# Designing a minibinder against FliE

The target is the bacterial flagellar hook-basal body complex protein FliE.

Target sequence: MNAITINTLPQEISLPTATPVLKPEVSNENFKDTLSKFVQSVNDLQTKAADTETSFLKGEITDVHQVMIAVEEASVAFELLMEIRNKLLDSYQQIIRMSV

Starting binder sequence: DVEELLNEIMRLVDEIKDEEIKEYILNQVKKQVEVIEEIRKREEEDEDEDEEVEELDEILISFAIGHLKDLLFFAKGFIANQ

Here is the predicted structure of the unmutated complex.
């Protein structure tokens, strides 16, 4: 009722607002697509890091700093995925708490 | 098996002479272990499960174990070239 009805959907006020279809289902669907793409991005970064490690051990890359960068990129993406997991768990526990 | 993987990595890290690389590997190991332990601890204590969180937890554990295996491979190769 508060800020979301005023700023984001002004045309919803001119229509029957008693049925506020504020698109939680659409948001959830877009979120799952975004999550899946992010999981794929983490997988791709880990693969790149593994390839870079292999290239260094073969002597194709002589600067270990390149390996450290690739590994760190994968690590950052993994940490963000873990933060997403923690947010999902927090949201689930809030819903269960309201039901009890 | 995660415990065996960690023990092997830690043993190899002691053989690494470059302190910057040693410190970096240890930081990466710590990050992965914290994730694995957090997820497994919750599964043992709380049986209240959201299926989407469970699926993501399996993916996260798979990534963490994969990263630890990559670190082990790298540590072995780095020591051989050291």
């Amino acid at each position: 009722m508060n800020a979301i009805t005023i700023n984001t959907l002004p045309q919803e006020i001119s229509l029957p607002t008693a049925t506020p279809v504020l698109k939680p289902e659409v948001s959830n669907e877009n979120f799952k697509d975004t999550l899946s793409k992010f999981v794929q991005s983490v997988n791709d970064l880990q693969t790149k890091a593994a390839d870079t490690e292999t290239s260094f051990l073969k002597g194709e890359i002589t600067d270990v700093h390149q390996v450290m960068i690739a590994v760190e990129e994968a690590s950052v993406a993994f940490e963000l995925l873990m933060e997403i997991r923690n947010k999902l768990l927090d949201s689930y526990q809030q819903i269960i708490r309201m039901s009890v | 098996d995660v415990e065996e993987l960690l023990n092997e990595i830690m043993r190899l890290v002691d053989e690494i002479k470059d302190e910057e690389i040693k410190e970096y590997i240890l930081n990466q190991v710590k990050k992965q272990v914290e994730v694995i332990e957090e997820i497994r601890k919750r599964e043992e204590e709380d049986e209240d499960e959201d299926e989407e969180v469970e699926e993501l937890d399996e993916i996260l554990i798979s990534f963490a174990i994969g990263h630890l295996k990559d670190l082990l491979f790298f540590a072995k190769g780095f020591i051989a070239n050291q």

Every structure and effect described here is a computed prediction, and none comes from a binding measurement.

## The aromatic residues of binder helix 3

Q: Step 1 combines Y24M, F63V and F73G. Binder Tyr24 touches target Met68 and Val71, binder Phe63 sits among target Val39, Val42, Asn43, Gln46, Phe78 and Leu81, and binder Phe73 meets target Leu57. What happens?

A: The variant is predicted to bind worse. Methionine keeps both partners, but valine reaches only target Phe78 and glycine hardly meets target Leu57. Lost packing is a likely cause, though no mutation is isolated.

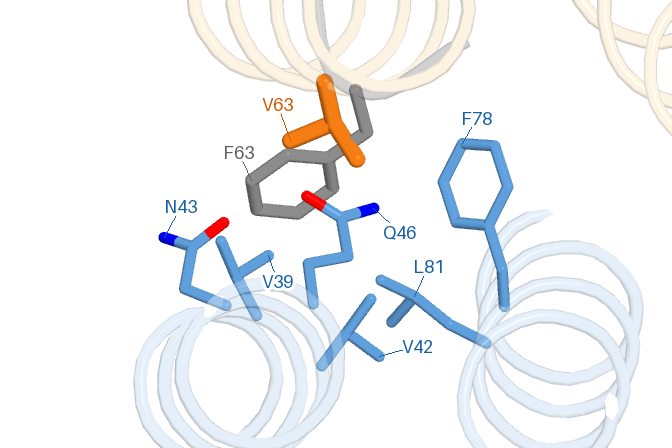
F63V beside target Val39, Phe78 and Leu81, with the old side chain gray, the new one orange and target residues blue. The close-ups each come from a single predicted structure, whose polar contacts are dashed; the description keeps to bonds found in a majority of the models.

Q: Binder Phe78 rests against target Phe56. What does F78T do in step 2?

A: The predicted effect is negative. Threonine only grazes that ring, probably leaving nonpolar surface uncovered.

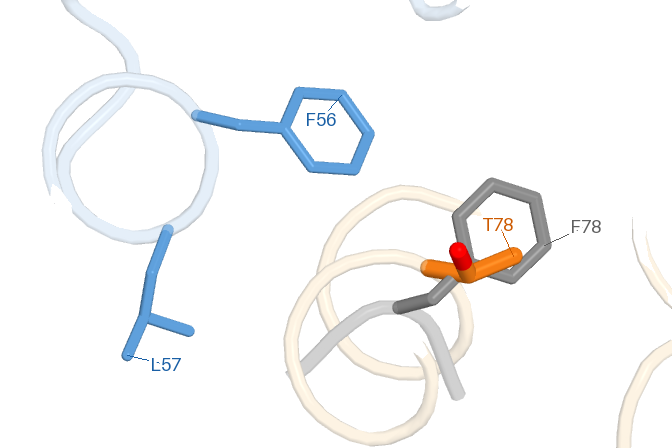
F78T beside target Phe56 and Leu57.

Q: Step 3 tries F63L alone, in the patch around target Val39, Phe78 and Leu81. Does the ring matter?

A: Predicted binding is about the same, and the starting design remains the current lead. Leucine touches target Asn43, Gln46 and Phe78, which apparently suffices.

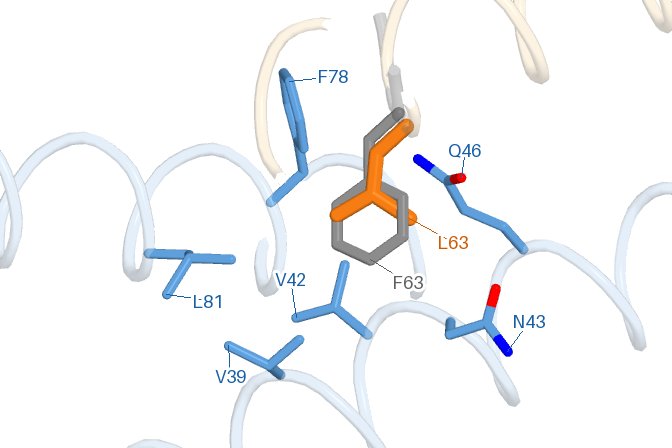
F63L beside target Asn43, Gln46 and Phe78.

Q: Binder Phe74 lies against target Glu53 and Phe56. How does F74K fare in step 4?

A: It is predicted to destabilize the complex greatly. No reliable binding arrangement emerges. Although lysine could pair with glutamate, this site probably needs a nonpolar side chain.

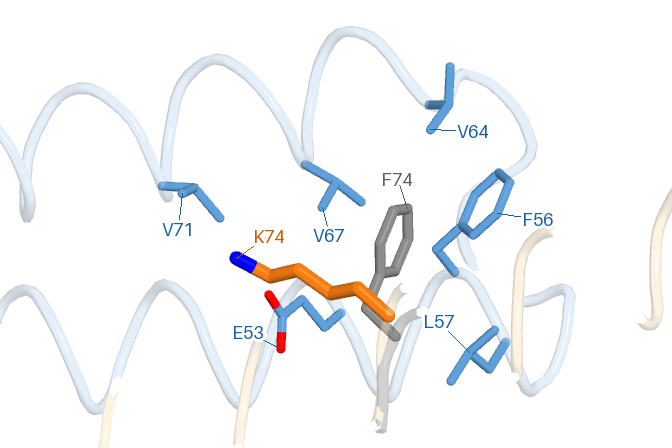
F74K overlaid on the earlier pose, near target Glu53 and Phe56.

## Around target Met82 and Arg85

Q: Binder Glu38 touches target Met82 and forms a salt bridge with target Arg85. What follows from E38W in step 5?

A: Binding is predicted to weaken. Tryptophan touches both residues without the charge pair, and binder Lys31 loses its bridges to target Glu72 and Glu79. The bulky ring may disturb how helix 2 sits.

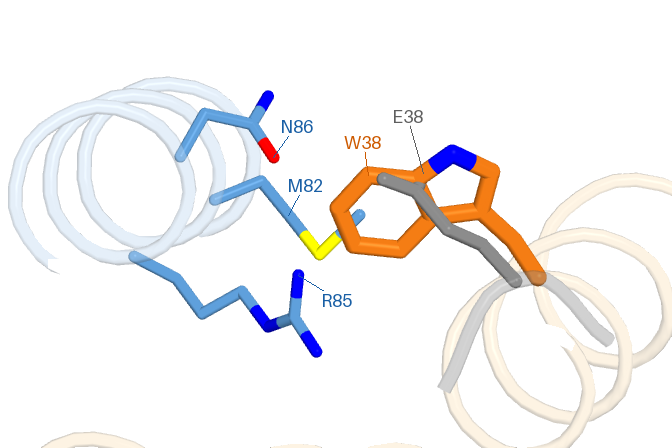
E38W beside target Met82 and Arg85.

Q: Step 6 joins E38Q, at that same position, with L60A and D70M. Binder Leu60 nestles among target Phe78, Leu81, Met82 and Arg85, while binder Asp70 lies near the like-charged target Glu53. What is the result?

A: The predicted effect is strongly negative. Methionine reaches target Ala49, but glutamine loses the salt bridge and alanine retains only target Met82. A cavity left by the leucine plausibly contributes.

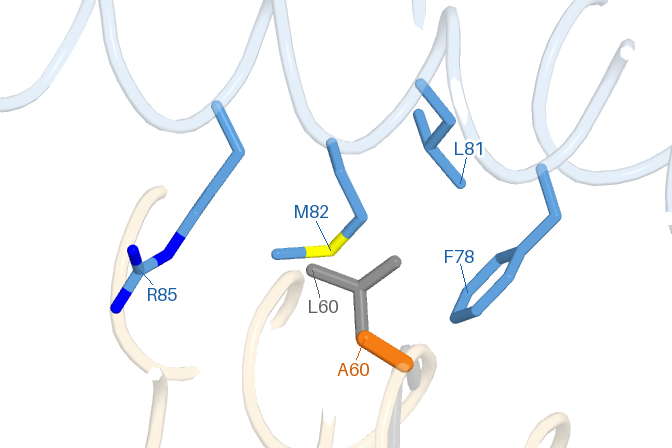
L60A among target Phe78, Leu81, Met82 and Arg85.

## Across both binder helices and their loop

Q: Step 7 brings Y24K, E49M and F63L. The tyrosine touches target Met68 and Val71, the glutamate grazes target Tyr92, and the phenylalanine covers the patch around target Phe78. How do they fare together?

A: This design is predicted to bind better and becomes the current lead, carrying all three forward. Lysine keeps target Met68, methionine makes little contact, and leucine touches target Asn43 and Phe78, with a backbone hydrogen bond to target Gln46. Binder His67 now engages target Gln46 and Phe78, and binder Asp70 no longer crowds target Glu53. Since F63L alone is neutral, the gain probably needs at least one companion mutation.

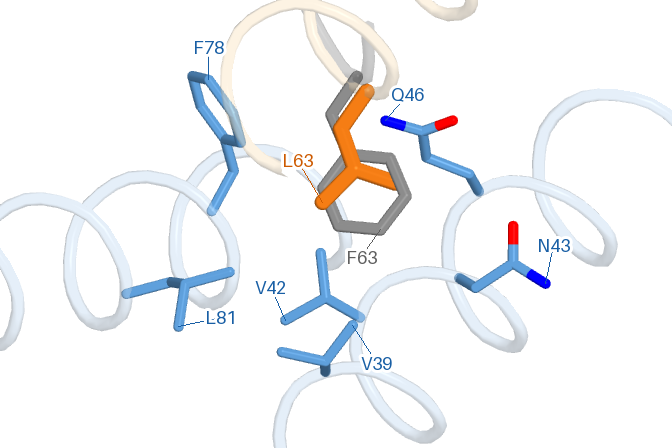
F63L beside target Asn43, Gln46 and Phe78.

Q: Step 8 tries Q32R, D57R and F74H. The glutamine touches target Phe78, the aspartate pairs with target Arg85, and the phenylalanine contacts target Glu53, Phe56, Leu57 and Val67. What happens?

A: The variant is predicted to bind far worse. It has no dependable pose. Repulsion from target Arg85 and a more polar ring at binder position 74 are both possible causes.

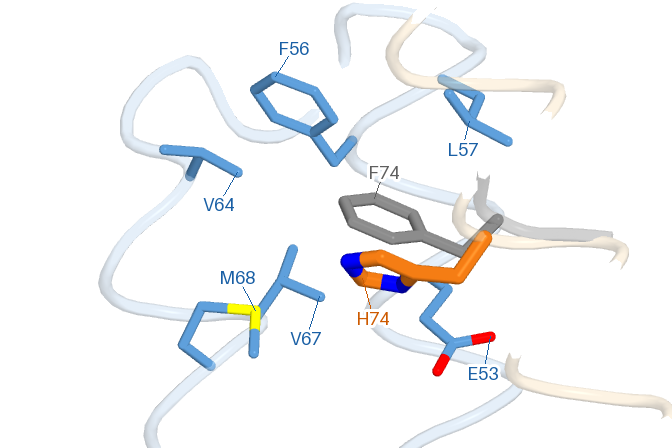
F74H overlaid on the earlier pose, near target Phe56, Leu57 and Val67.

Q: Binder Glu20 hydrogen-bonds to target His65, binder Phe74 occupies the patch by target Phe56, and binder Asn81 brushes target Leu57. What do E20R, F74M and N81F do in step 9?

A: They are predicted to weaken binding sharply. Arginine finds no lasting partner, and the new phenylalanine only skims target Phe56. Methionine contacts target Glu53, Val67 and Val71 but gives up target Phe56 and Leu57, suggesting that shape matters alongside hydrophobicity.

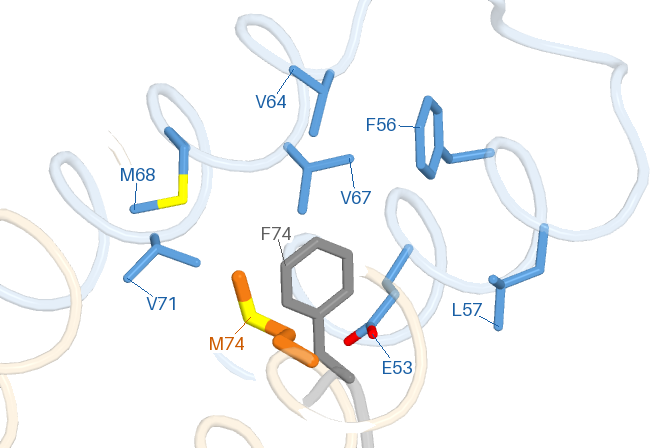
F74M among target Glu53, Phe56, Val67 and Val71.

Q: Step 10 makes K31H, Q32V and I39V. The lysine bridges to target Glu79, the glutamine touches target Phe78, and the isoleucine grazes target Met82 and Arg85. What is the effect?

A: The complex is predicted to be much less stable. Binder Val39 meets target Met82, but histidine trades the salt bridge for a hydrogen bond, binder Val32 scarcely reaches target Phe78, and binder His67 loses its contacts. These losses may add up.

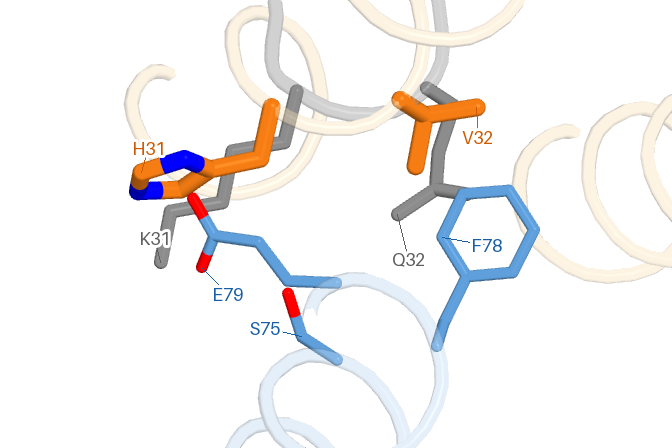
K31H and Q32V beside target Ser75, Phe78 and Glu79.

Q: Step 11 combines D50Y, F74R and G77I. The aspartate touches target Tyr92, the phenylalanine covers target Phe56 and its neighbors, and the glycine just reaches target Leu57. How does the design respond?

A: It is predicted to bind much worse. Its placement is too uncertain to assign contacts, though the charge at binder position 74 recalls F74K.

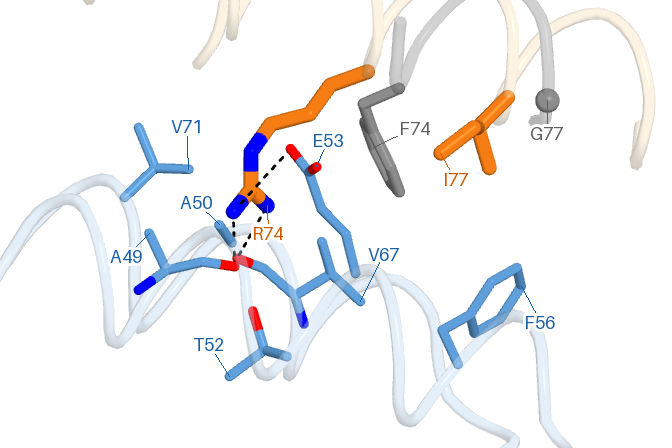
F74R and G77I near target Glu53, Phe56 and Val67.

Q: Step 12 introduces L60D, H67L and G77Y. The leucine fills the site by target Leu81 and Met82, the histidine engages target Gln46 and Phe78, and the glycine brushes target Leu57. What follows?

A: A large negative effect is predicted. No trustworthy pose is found. Placing aspartate in a mostly nonpolar site is one plausible cause.

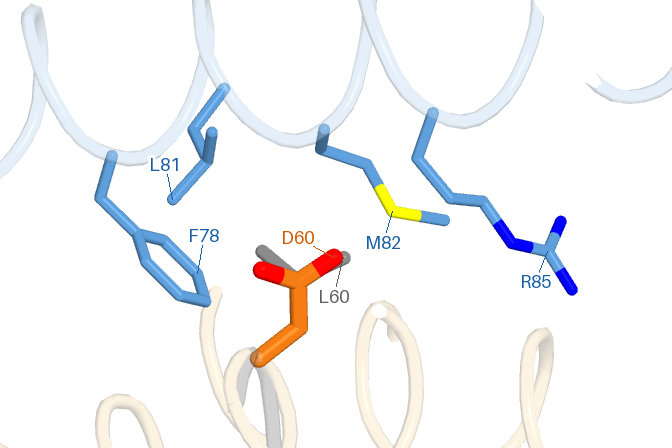
L60D overlaid on the earlier pose, among target Phe78, Leu81, Met82 and Arg85.

Q: Binder Glu52 touches target Lys32, binder Ile59 touches target Val39, and binder Phe74 sits by target Phe56. What do E52D, I59V and F74Y do in step 13?

A: They are predicted to weaken binding. Aspartate bridges to target Lys32, but valine nearly loses its partner. Tyrosine moves to target Val64, His65 and Met68, hydrogen-bonding to the histidine, so its hydroxyl may favor a different seating.

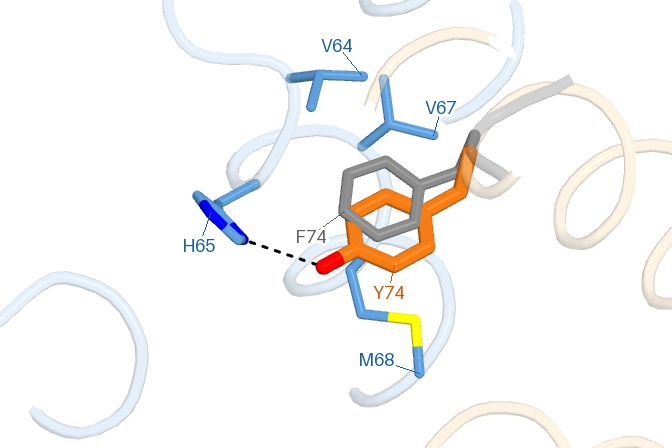
F74Y near target Val64, His65 and Met68, with the old binder overlaid on the new pose.

## The central patch and its charged borders

Q: Binder His67 hydrogen-bonds to target Gln46 and touches target Phe78. What does H67R do in step 14?

A: It is predicted to strengthen binding and joins the current lead. Arginine lies against target Gln46 and forms a salt bridge with target Glu53, while binder Lys31 regains target Glu72 and Ser75. Greater reach and a positive charge probably explain the gain.

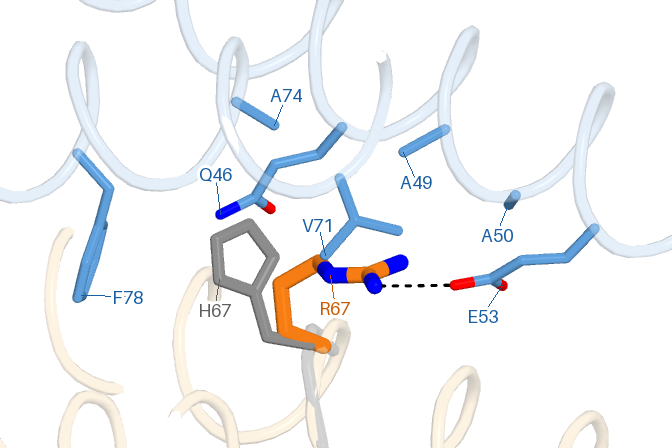
H67R beside target Gln46, Glu53 and Phe78.

Q: Step 15 tries R42D, L60I and N81M. The arginine touches target Leu89 near the like-charged target Arg85, the leucine fills the site by target Met82, and the asparagine hydrogen-bonds to the backbone of target Leu57. What results?

A: Predicted binding hardly changes, so the current lead stays. Aspartate bridges to target Arg85, isoleucine keeps the leucine's partners, and methionine touches target Phe56 and Leu57. Losses elsewhere, including binder Glu20's hydrogen bond, may offset the gains.

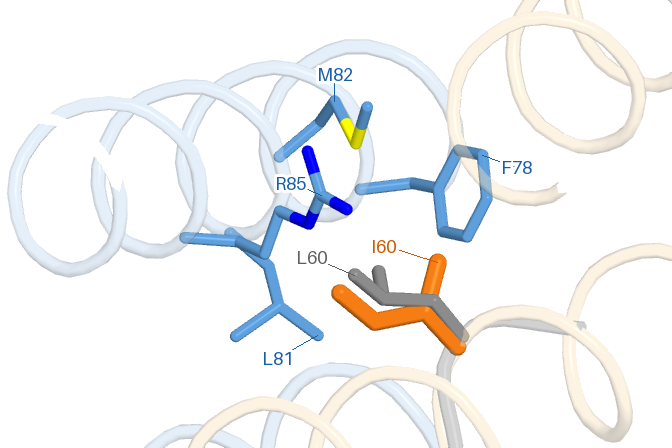
L60I among target Phe78, Leu81, Met82 and Arg85.

Q: Step 16 makes R42H, L63F and D70S. The arginine sits by target Arg85 and Leu89, the leucine touches target Asn43, Gln46 and Phe78, and the aspartate meets target Ala50. How does this compare?

A: The predicted effect is about neutral, and none is kept. Histidine hydrogen-bonds to target Arg85, serine does so to target Glu53, and phenylalanine regains broader packing. The contacts do not explain why no benefit follows.

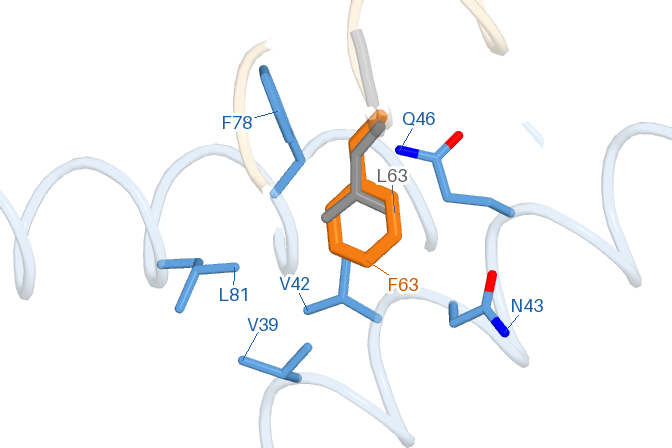
L63F among target Val39, Val42, Phe78 and Leu81.

Q: Binder Gln28 touches target Val71, binder Asp50 touches target Tyr92, and binder Leu60 sits by target Leu81 and Met82. What about Q28G, D50F and L60D in step 17?

A: They are predicted to destabilize the complex severely. Glycine makes almost no contact, while phenylalanine keeps target Tyr92. Aspartate bridges to target Arg85, which probably cannot repay the lost nonpolar packing.

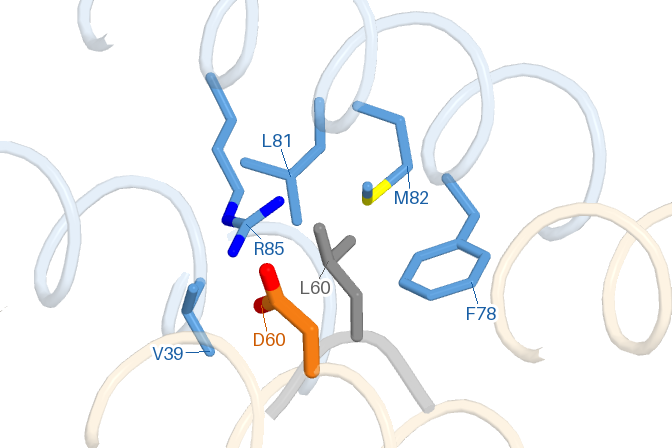
L60D beside target Phe78, Leu81, Met82 and Arg85.

Q: Binder Glu38 still touches target Met82 and pairs with target Arg85. What does E38K do in step 18?

A: Predicted binding is essentially unchanged, and the mutation is not kept. Lysine retains target Met82 without the salt bridge. That bridge therefore seems dispensable, pointing to bulk as the trouble with E38W.

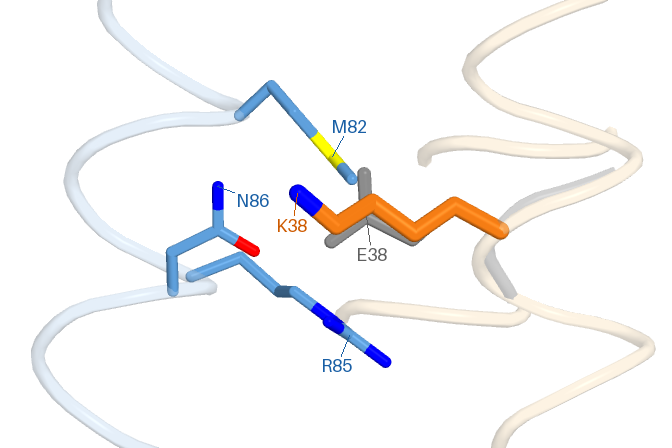
E38K beside target Met82 and Arg85.

## The whole interface

The best design comes from step 14 and carries Y24K, E49M, F63L and H67R. It is predicted to bind far better than the starting design, with a confidently modelled interface.

Final binder sequence: DVEELLNEIMRLVDEIKDEEIKEKILNQVKKQVEVIEEIRKREEEDEDMDEEVEELDEILISLAIGRLKDLLFFAKGFIANQ

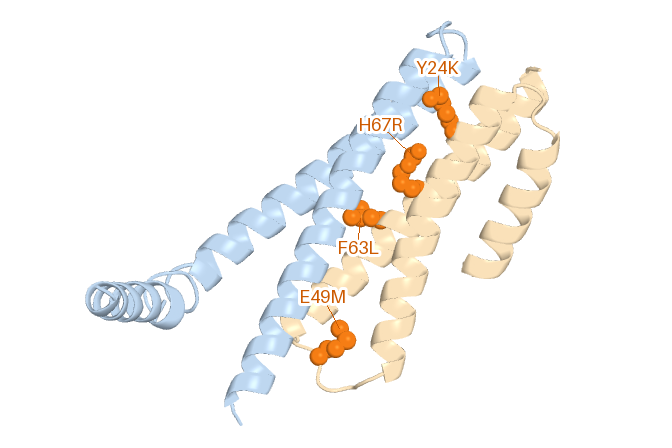
The final complex, with the target pale blue, the binder pale orange and the side chains that differ from the start as orange spheres.

The predictions favor a nonpolar face on binder helix 3. Phenylalanines at binder positions 74 and 78 cover target Phe56, and a single mutation at either is predicted to weaken binding. Binder position 60 suits leucine, with isoleucine apparently tolerated, while position 63 accepts leucine or phenylalanine.

Beside this face, the predictions favor long, positive side chains that reach target glutamates: arginine at binder position 67 for target Glu53 and, on less direct evidence, lysine at position 31 for target Glu72 and Glu79. Binder position 38 tolerates either charge.

They disfavor charged or polar replacements at binder position 74, threonine at 78 and tryptophan at 38. Designs with alanine or aspartate at 60, valine at 63 or methionine at 74 also fare poorly, though always alongside other mutations.